# Fitting a Helical Minibinder to a CopG-Family Protein

The surface our binder covers runs from a helix bearing histidine, alanine, arginine and serine into a loop with adjacent phenylalanines. It belongs to a CopG-family ribbon-helix-helix protein from unclassified Euryarchaeota.

Target sequence: MKNLQVRVGEDEVGELDRLADDMKLSRSEAARTALREGMRRLRMDRALARYLNLEFTLSRAAQYARVTIHEMARVASEKGIPFFRYSLVELRRDRERAEAWLKG

Starting binder, 63 residues: SIIEGMTEEERREAIETLKEMLRLSRSMLSPAEAAGDPRDPAIIRNARNSIRQASRMLRALQA

Co-folded model of the target and the binder:
């Protein structure tokens, strides 16, 4: 366990304490829960953005978000984002772009 | 056409990519591999559309 020090507004601390009381958790337990959920959401949001920008395949987006490919596909489906979004031109272009990205 | 302008390497790689997409899309319909309800209408529609389009492209590339 490592300490993490952040400055938060008084309103945020008050809300955290109310949630902790409601959930029957200590402040520390509530904060760790909120941090974990926040990081999960941030990873998913970033993964989807990169998927939509054709920077990630669906599989790579799932790896980035630390979810299964099925969970990533489910989230994409809920947001109306297709798994299959290629024409033959786009399929060729996407492969060339992915190869350049991985060059190193 | 775009298919006629592809090298053999490009054609082969496109085929492998489409096969991988088919495998993924079919696995989305499998109860053993689904992360939730495999019969979610949104997932089913997305997977079936992906299978249909990838299959069409594979037939065109392998004809």

Every structure and outcome here is computed, with no binding measurement behind it. Mutations are always in the binder, and each variant is compared with the parent sequence, the best design up to that point.

## The target helix and the margins

Does E13Y undermine what the parent sequence already does well? No, it is predicted to keep pace, and the parent stays. Neither glutamate nor tyrosine at this position in the binder's first helix makes lasting contact with the target, so the ring apparently has nothing to add.

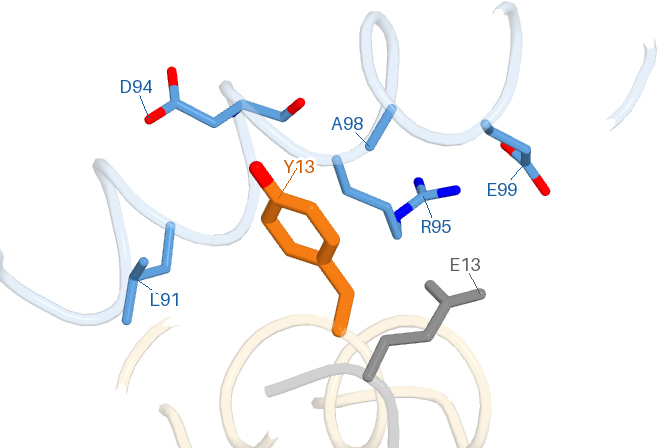
E13Y is shown with the old side chain gray, the new one orange, and target residues including D94, R95 and A98 blue. Here and below, any dashes link polar atoms that lie close in one sampled model; the description keeps to bonds found in a majority of the models.

Is I43L worth synthesizing if we want tighter binding? Very likely: predicted binding is far better, and this becomes the parent sequence. In the binder's second helix, isoleucine lies against target R74 and S77, whereas leucine reaches A73 and F83. Binder D40 also gains contact with target R74, and binder N46 settles against target S77. The isomers differ in branching, so leucine's shape probably fits this nonpolar patch better.

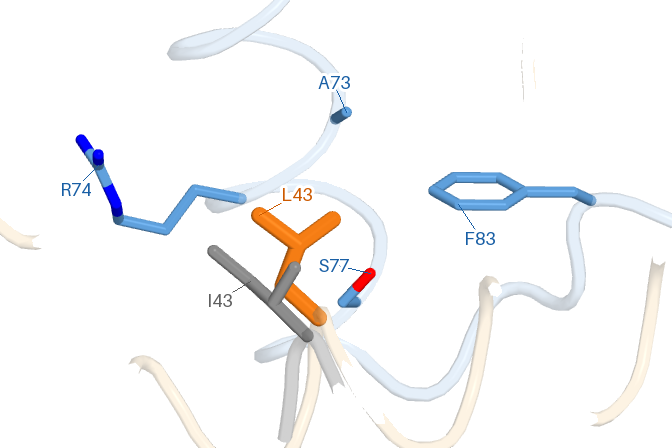
I43L appears with target A73, R74, S77 and F83.

Suppose we introduce E33K. Is binding predicted to drop? No, it stays level, and we keep E33. This first-helix glutamate only grazes target H70, while lysine rests against it. Neither the closer contact nor the reversed charge seems to count for much.

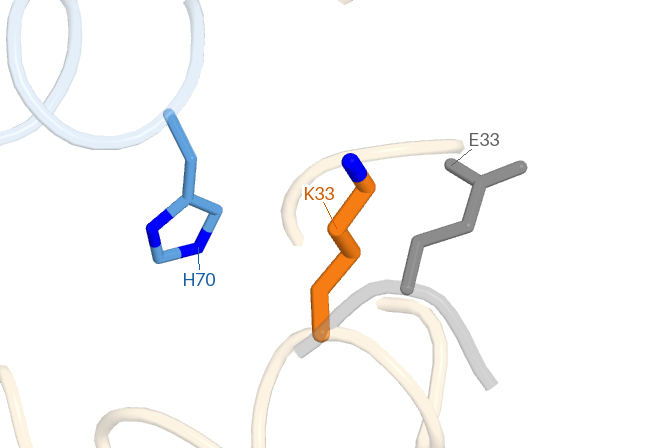
E33K is drawn beside target H70.

## The phenylalanine loop and its flanks

Do E33L and Q53I together undermine the parent sequence? Yes, predicted binding is worse, and both are set aside. L33 loses the glancing contact with target H70. In the second helix, I53 keeps glutamine's contact with target F84 and adds L102. The binder shifts, bringing its I2 against target W101 and its D40 away from the like charge of target E78. These changes look mostly harmless or helpful, so the contacts do not explain the loss.

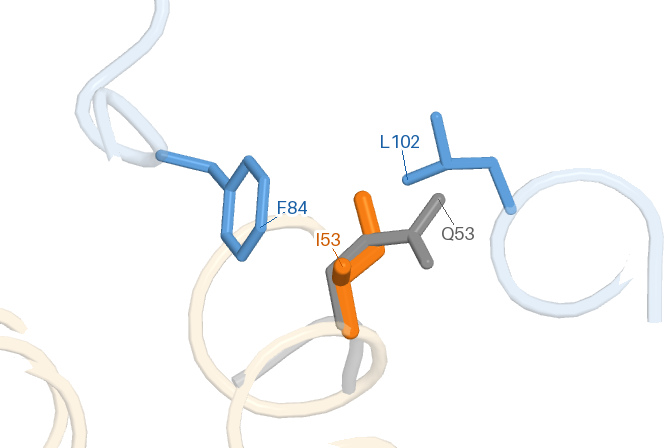
Q53I appears with target F84 and L102, the old binder overlaid on the new pose.

Is a variant with M21I and N46L worth making? No, it is predicted to bind far worse, and we discard it. No reliable bound arrangement emerges, so we must reason from the parent. There, first-helix M21 touches target F84, while N46 hydrogen-bonds to target S77 and the backbone of I81 and F83. Leucine's side chain cannot make those bonds. That is a plausible cause, although M21I may share the blame.

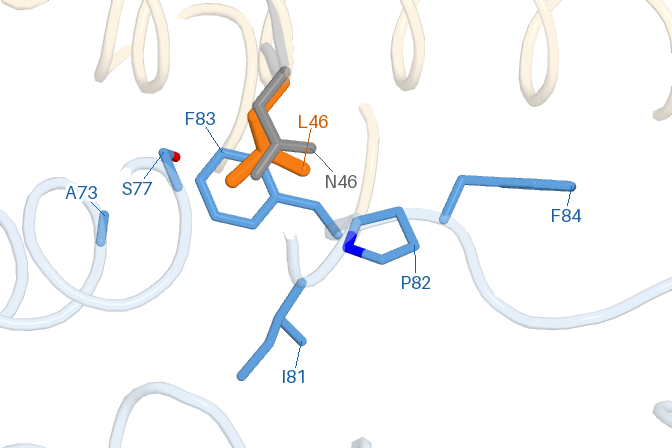
N46L is superimposed on the earlier pose, near target S77, I81, P82 and F83.

Assume we make D40S and A54F in the second helix. Is binding predicted to drop? Yes, and the parent stands. Serine keeps the contact with target R74 and removes a negative charge near E78. Phenylalanine reaches target F83 as well as F84, which alanine already touches. But the binder moves, its L43 gaining target R74 and its M21 losing target F84. The ring may displace its neighbours, though we cannot separate the mutations.

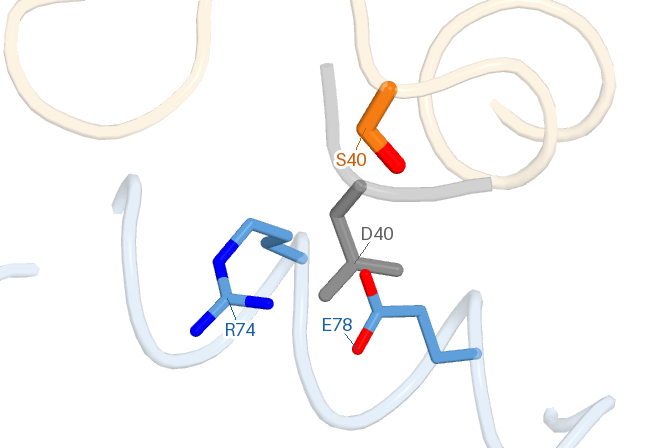
D40S is shown with target R74 and E78.

Do G5W and M21N undermine what we have? No, they are predicted to build on it, and both enter the parent sequence. Tryptophan reaches from a binder loop to target R97, where glycine has no stable partner. N21 trades methionine's contact with target F84 for a hydrogen bond to the F83 backbone. The pose shifts, and binder L24 leaves target L58. A small amide suits an accessible loop backbone, but either mutation could supply the gain.

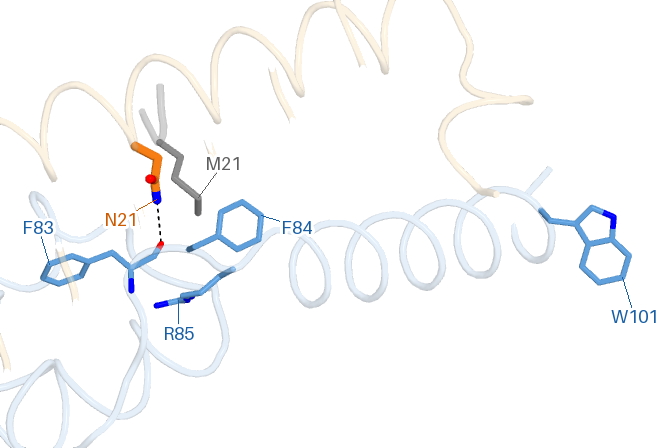
M21N appears with target F83, F84, R85 and W101.

## Around target H70, R74 and S77

Would D40E be worth synthesizing for tighter binding? Probably not; predicted binding is unchanged, so D40 stays. In this parent, aspartate forms a salt bridge with target R74 but sits near the negative E78. The longer glutamate still touches R74 and hydrogen-bonds to target H70 instead. Binder L24 and L43 gain target L58 and H70, respectively, while binder S50 loses target F84. The exchanges may simply cancel.

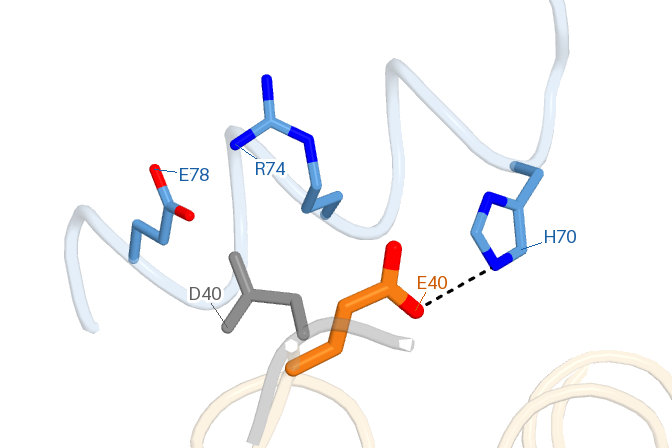
D40E is drawn with target H70, R74 and E78.

Imagine introducing A42P and A47V. Should we expect binding to drop? Yes, the predicted fall is large, with no dependable pose, and neither is kept. In the parent's second helix, A42 lies against target S77 and E78, and A47 against F83. Proline lacks the backbone hydrogen that helices use for bonding, and valine adds branched bulk beside the target's ring. Either could spoil the fit.

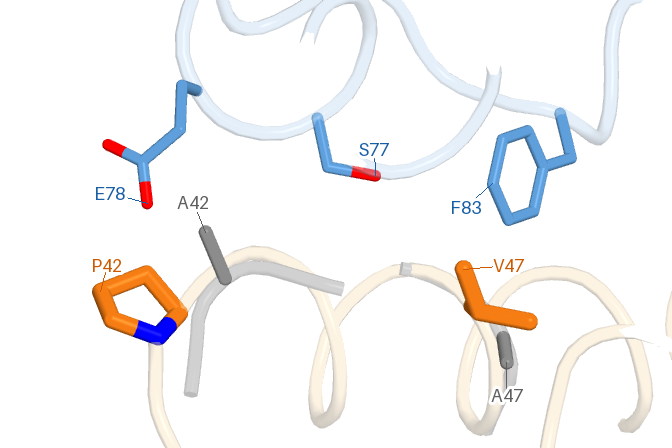
A42P and A47V are overlaid on the earlier pose with target S77, E78 and F83.

Do the first-helix mutations M28L and P31S undermine the parent sequence? No, they improve its predicted binding, and both carry forward. Methionine touches target I69, H70 and A73, whereas leucine meets A73 and F83. Serine hydrogen-bonds to target H70, where proline makes no lasting contact. Binder L24 regains target L58, and binder D37 forms a salt bridge with target R74, although binder R39 brings a like charge close. Binder D40 eases away from target E78. Better nonpolar fit, the new bonds and a more regular helix could all contribute.

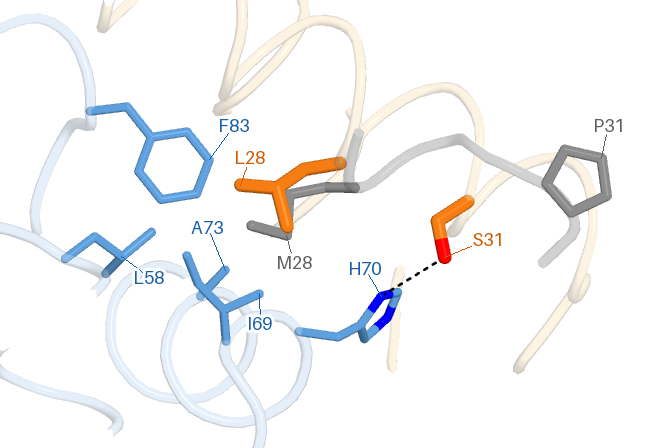
M28L and P31S appear with target L58, I69, H70, A73 and F83.

## The binder's loops and the rim near target Y86

Is W5G with M57L worth making? Probably not; computed binding is about the same, and the parent keeps W5 and M57. By now W5 only brushes target R97, and glycine gives that up. In the second helix, position 57 switches from target Y86 to F84, while binder T17 replaces A14 against Y86. The tryptophan seems dispensable here, unless M57L masks its loss.

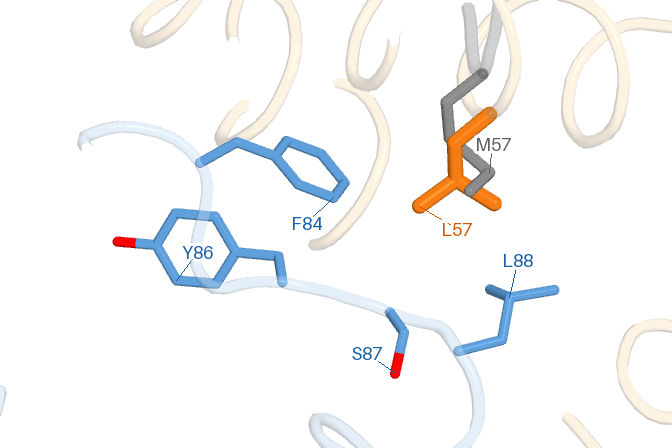
M57L is shown with target F84, Y86, S87 and L88.

Suppose the binder's loops receive S1D and R39F. Is binding predicted to drop? Yes, so we keep neither. Position 1 has no settled partner either way. R39 lies against target R74 despite their like charges, and phenylalanine loses that contact. Binder D40 moves against R74 but loses its hydrogen bond to target H70, while binder M57 gains target F84. Removing an apparent repulsion may cost useful contacts around it.

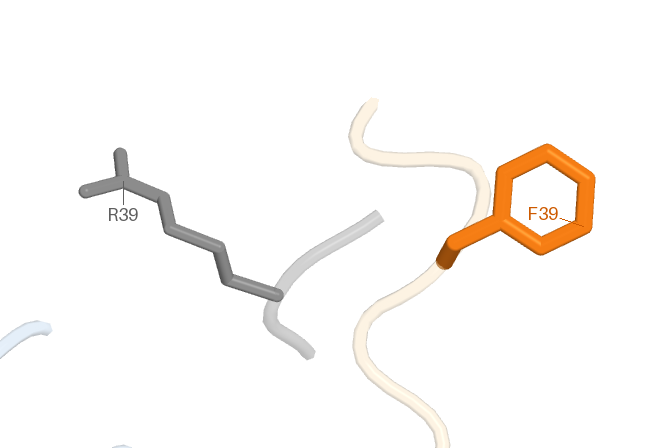
R39F is shown with the old binder overlaid on the new pose and no target residue near enough to draw.

Do E10K and A14T undermine the parent's hold? No, the variant keeps pace in the prediction, and the parent remains. In the first helix, E10's salt bridge with target R97 gives way to lysine's faint contact with D94. Threonine keeps alanine's contact with target Y86 and adds a hydrogen bond to it. Binder M57 gains target F84, and binder I2 loses target E90. The new bond may offset the lost bridge.

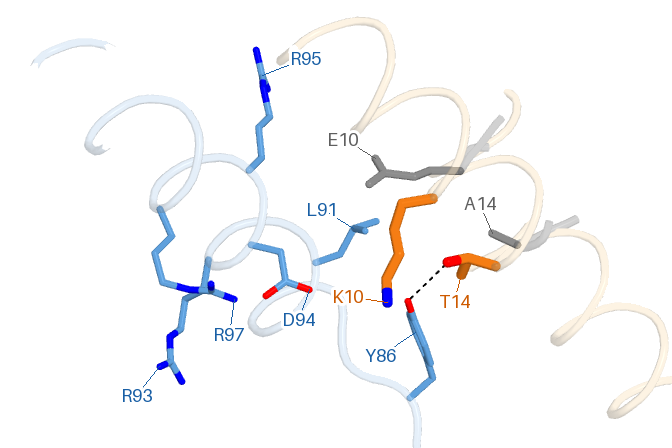
E10K and A14T appear with target residues including Y86, D94 and R97.

Would M6E with T7Y repay synthesis? Probably not; modelled binding is unchanged, and we pass on it. In this binder loop, glutamate loses methionine's light contacts with target Y86, R93 and R97, while tyrosine skims R97, which threonine does not engage. The binder shifts, its I2 and A14 leaving target E90 and Y86. This rim appears to contribute little.

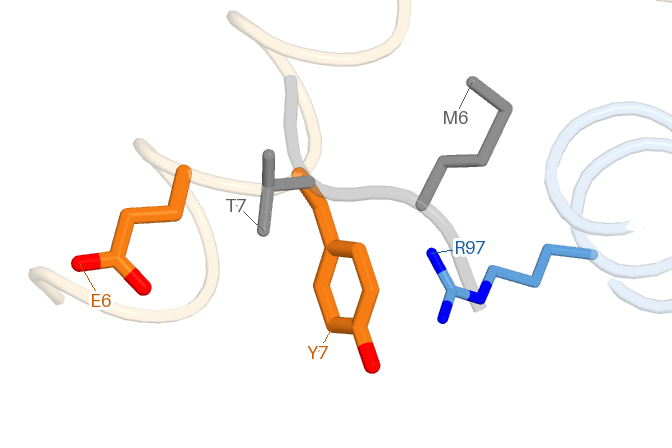
T7Y and M6E are drawn with target R97, the old binder superimposed on the new pose.

## Target F83 and its surroundings

Assume we introduce D40L and N46F. Is binding predicted to drop? Yes, steeply; no credible pose emerges, and the parent stands. D40 normally hydrogen-bonds to target H70 and pairs with R74, while N46 bonds to target S77 and the loop backbone. Nonpolar side chains can do neither job. Both variants that replace N46 fare very badly, though neither changes it alone.

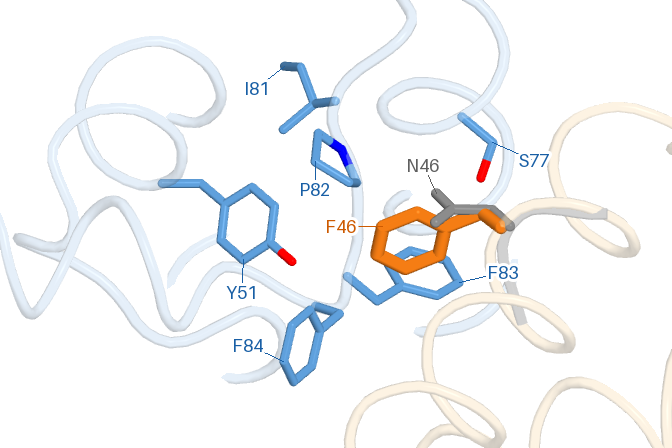
N46F is overlaid on the earlier pose near target residues including S77, I81, P82 and F83.

Does A54Y undermine the parent sequence? No, it is predicted to hold level, and A54 stays. Tyrosine keeps the contact with target F84 and hydrogen-bonds to the F83 backbone. Meanwhile binder N21 loses its own bond to that backbone, and binder L18 and A47 lose target F84 and F83, respectively. A ring is therefore tolerated here, so bulk alone is a doubtful explanation for the earlier variant containing A54F.

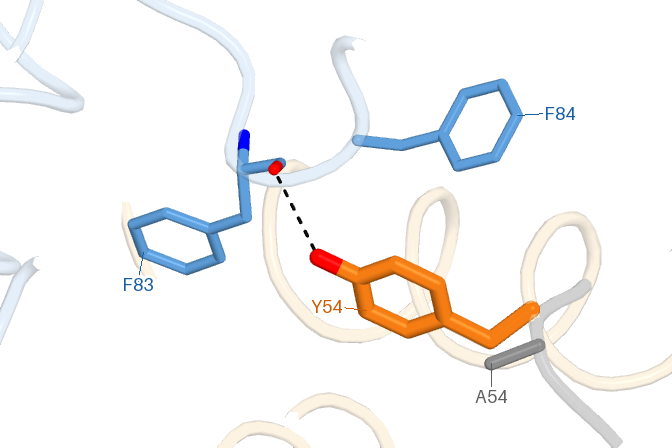
A54Y appears beside target F83 and F84.

Is Q53S worth synthesizing for a tighter grip? Probably not; predicted binding is about the same, and we retain Q53. Serine touches target F84 as glutamine does, and binder M57 joins it there. The longer side chain seems unnecessary for this contact.

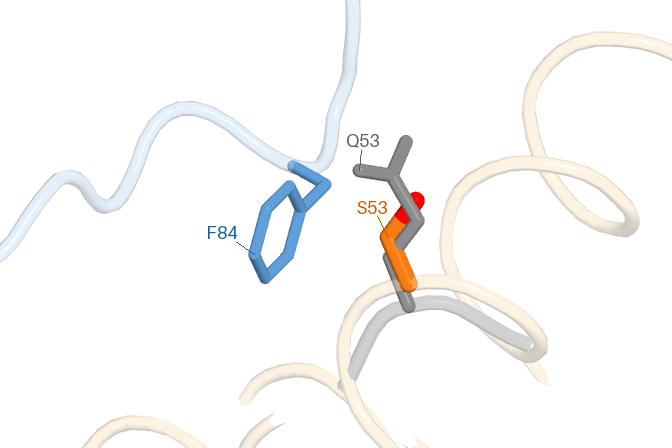
Q53S is shown with target F84.

Suppose we make L24M and A47I. Is binding expected to drop? Yes, by a large margin, and neither is adopted. First-helix L24 rests on target L58 and I69, whereas methionine finds no stable contact. I47 still touches target F83, but binder N21 loses its backbone partner, and binder L28 leaves target A73 and F83. Isoleucine may wedge the surfaces apart, which would also fit the variant containing A47V, but L24M could matter as well.

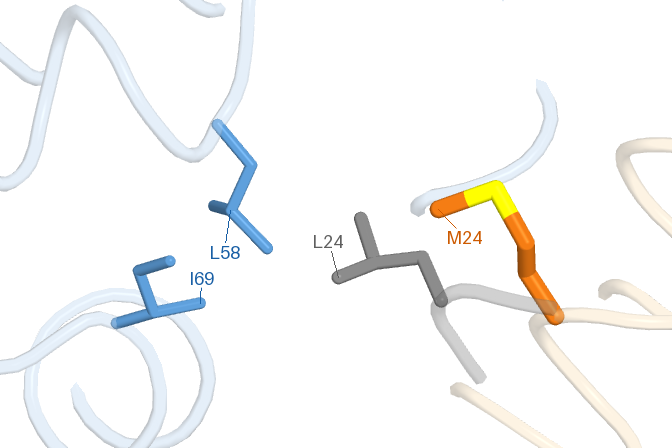
L24M is drawn with target L58 and I69.

## The whole interface

The best design carries G5W, M21N, M28L, P31S and I43L. It is predicted to bind far better than the start, with a confidently modelled interface.

Its sequence: SIIEWMTEEERREAIETLKENLRLSRSLLSSAEAAGDPRDPALIRNARNSIRQASRMLRALQA

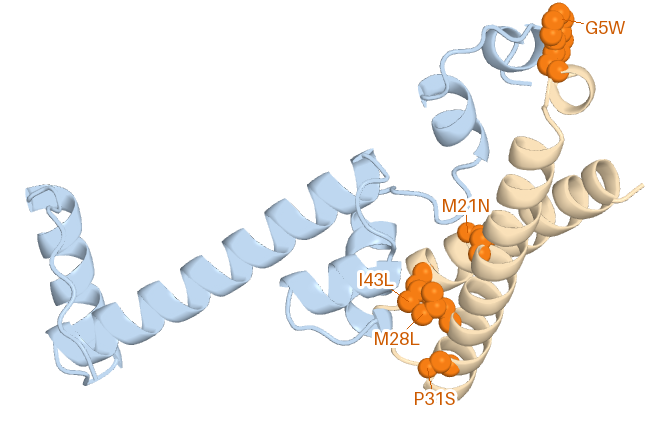
The final complex shows the target in pale blue and the binder in pale orange, with side chains that differ from the start as orange spheres.

So what does this target want? The predictions favor leucines at binder positions 24, 28 and 43, covering target L58, I69, A73 and F83, with the clearest evidence for L43. They favor asparagines at 21 and 46 to bond with the target loop's backbone, and polar partners such as binder S31, D37 and D40 for target H70 and R74. Binder positions 13, 33, 53 and 54 accept some change without predicted gain, as does the rim facing target Y86 and R97.

The cautions come from paired mutations, so they remain inferences. The predictions favor keeping binder position 47 small, keeping proline out of position 42, and avoiding nonpolar replacements for the binder's R39, D40 and especially N46.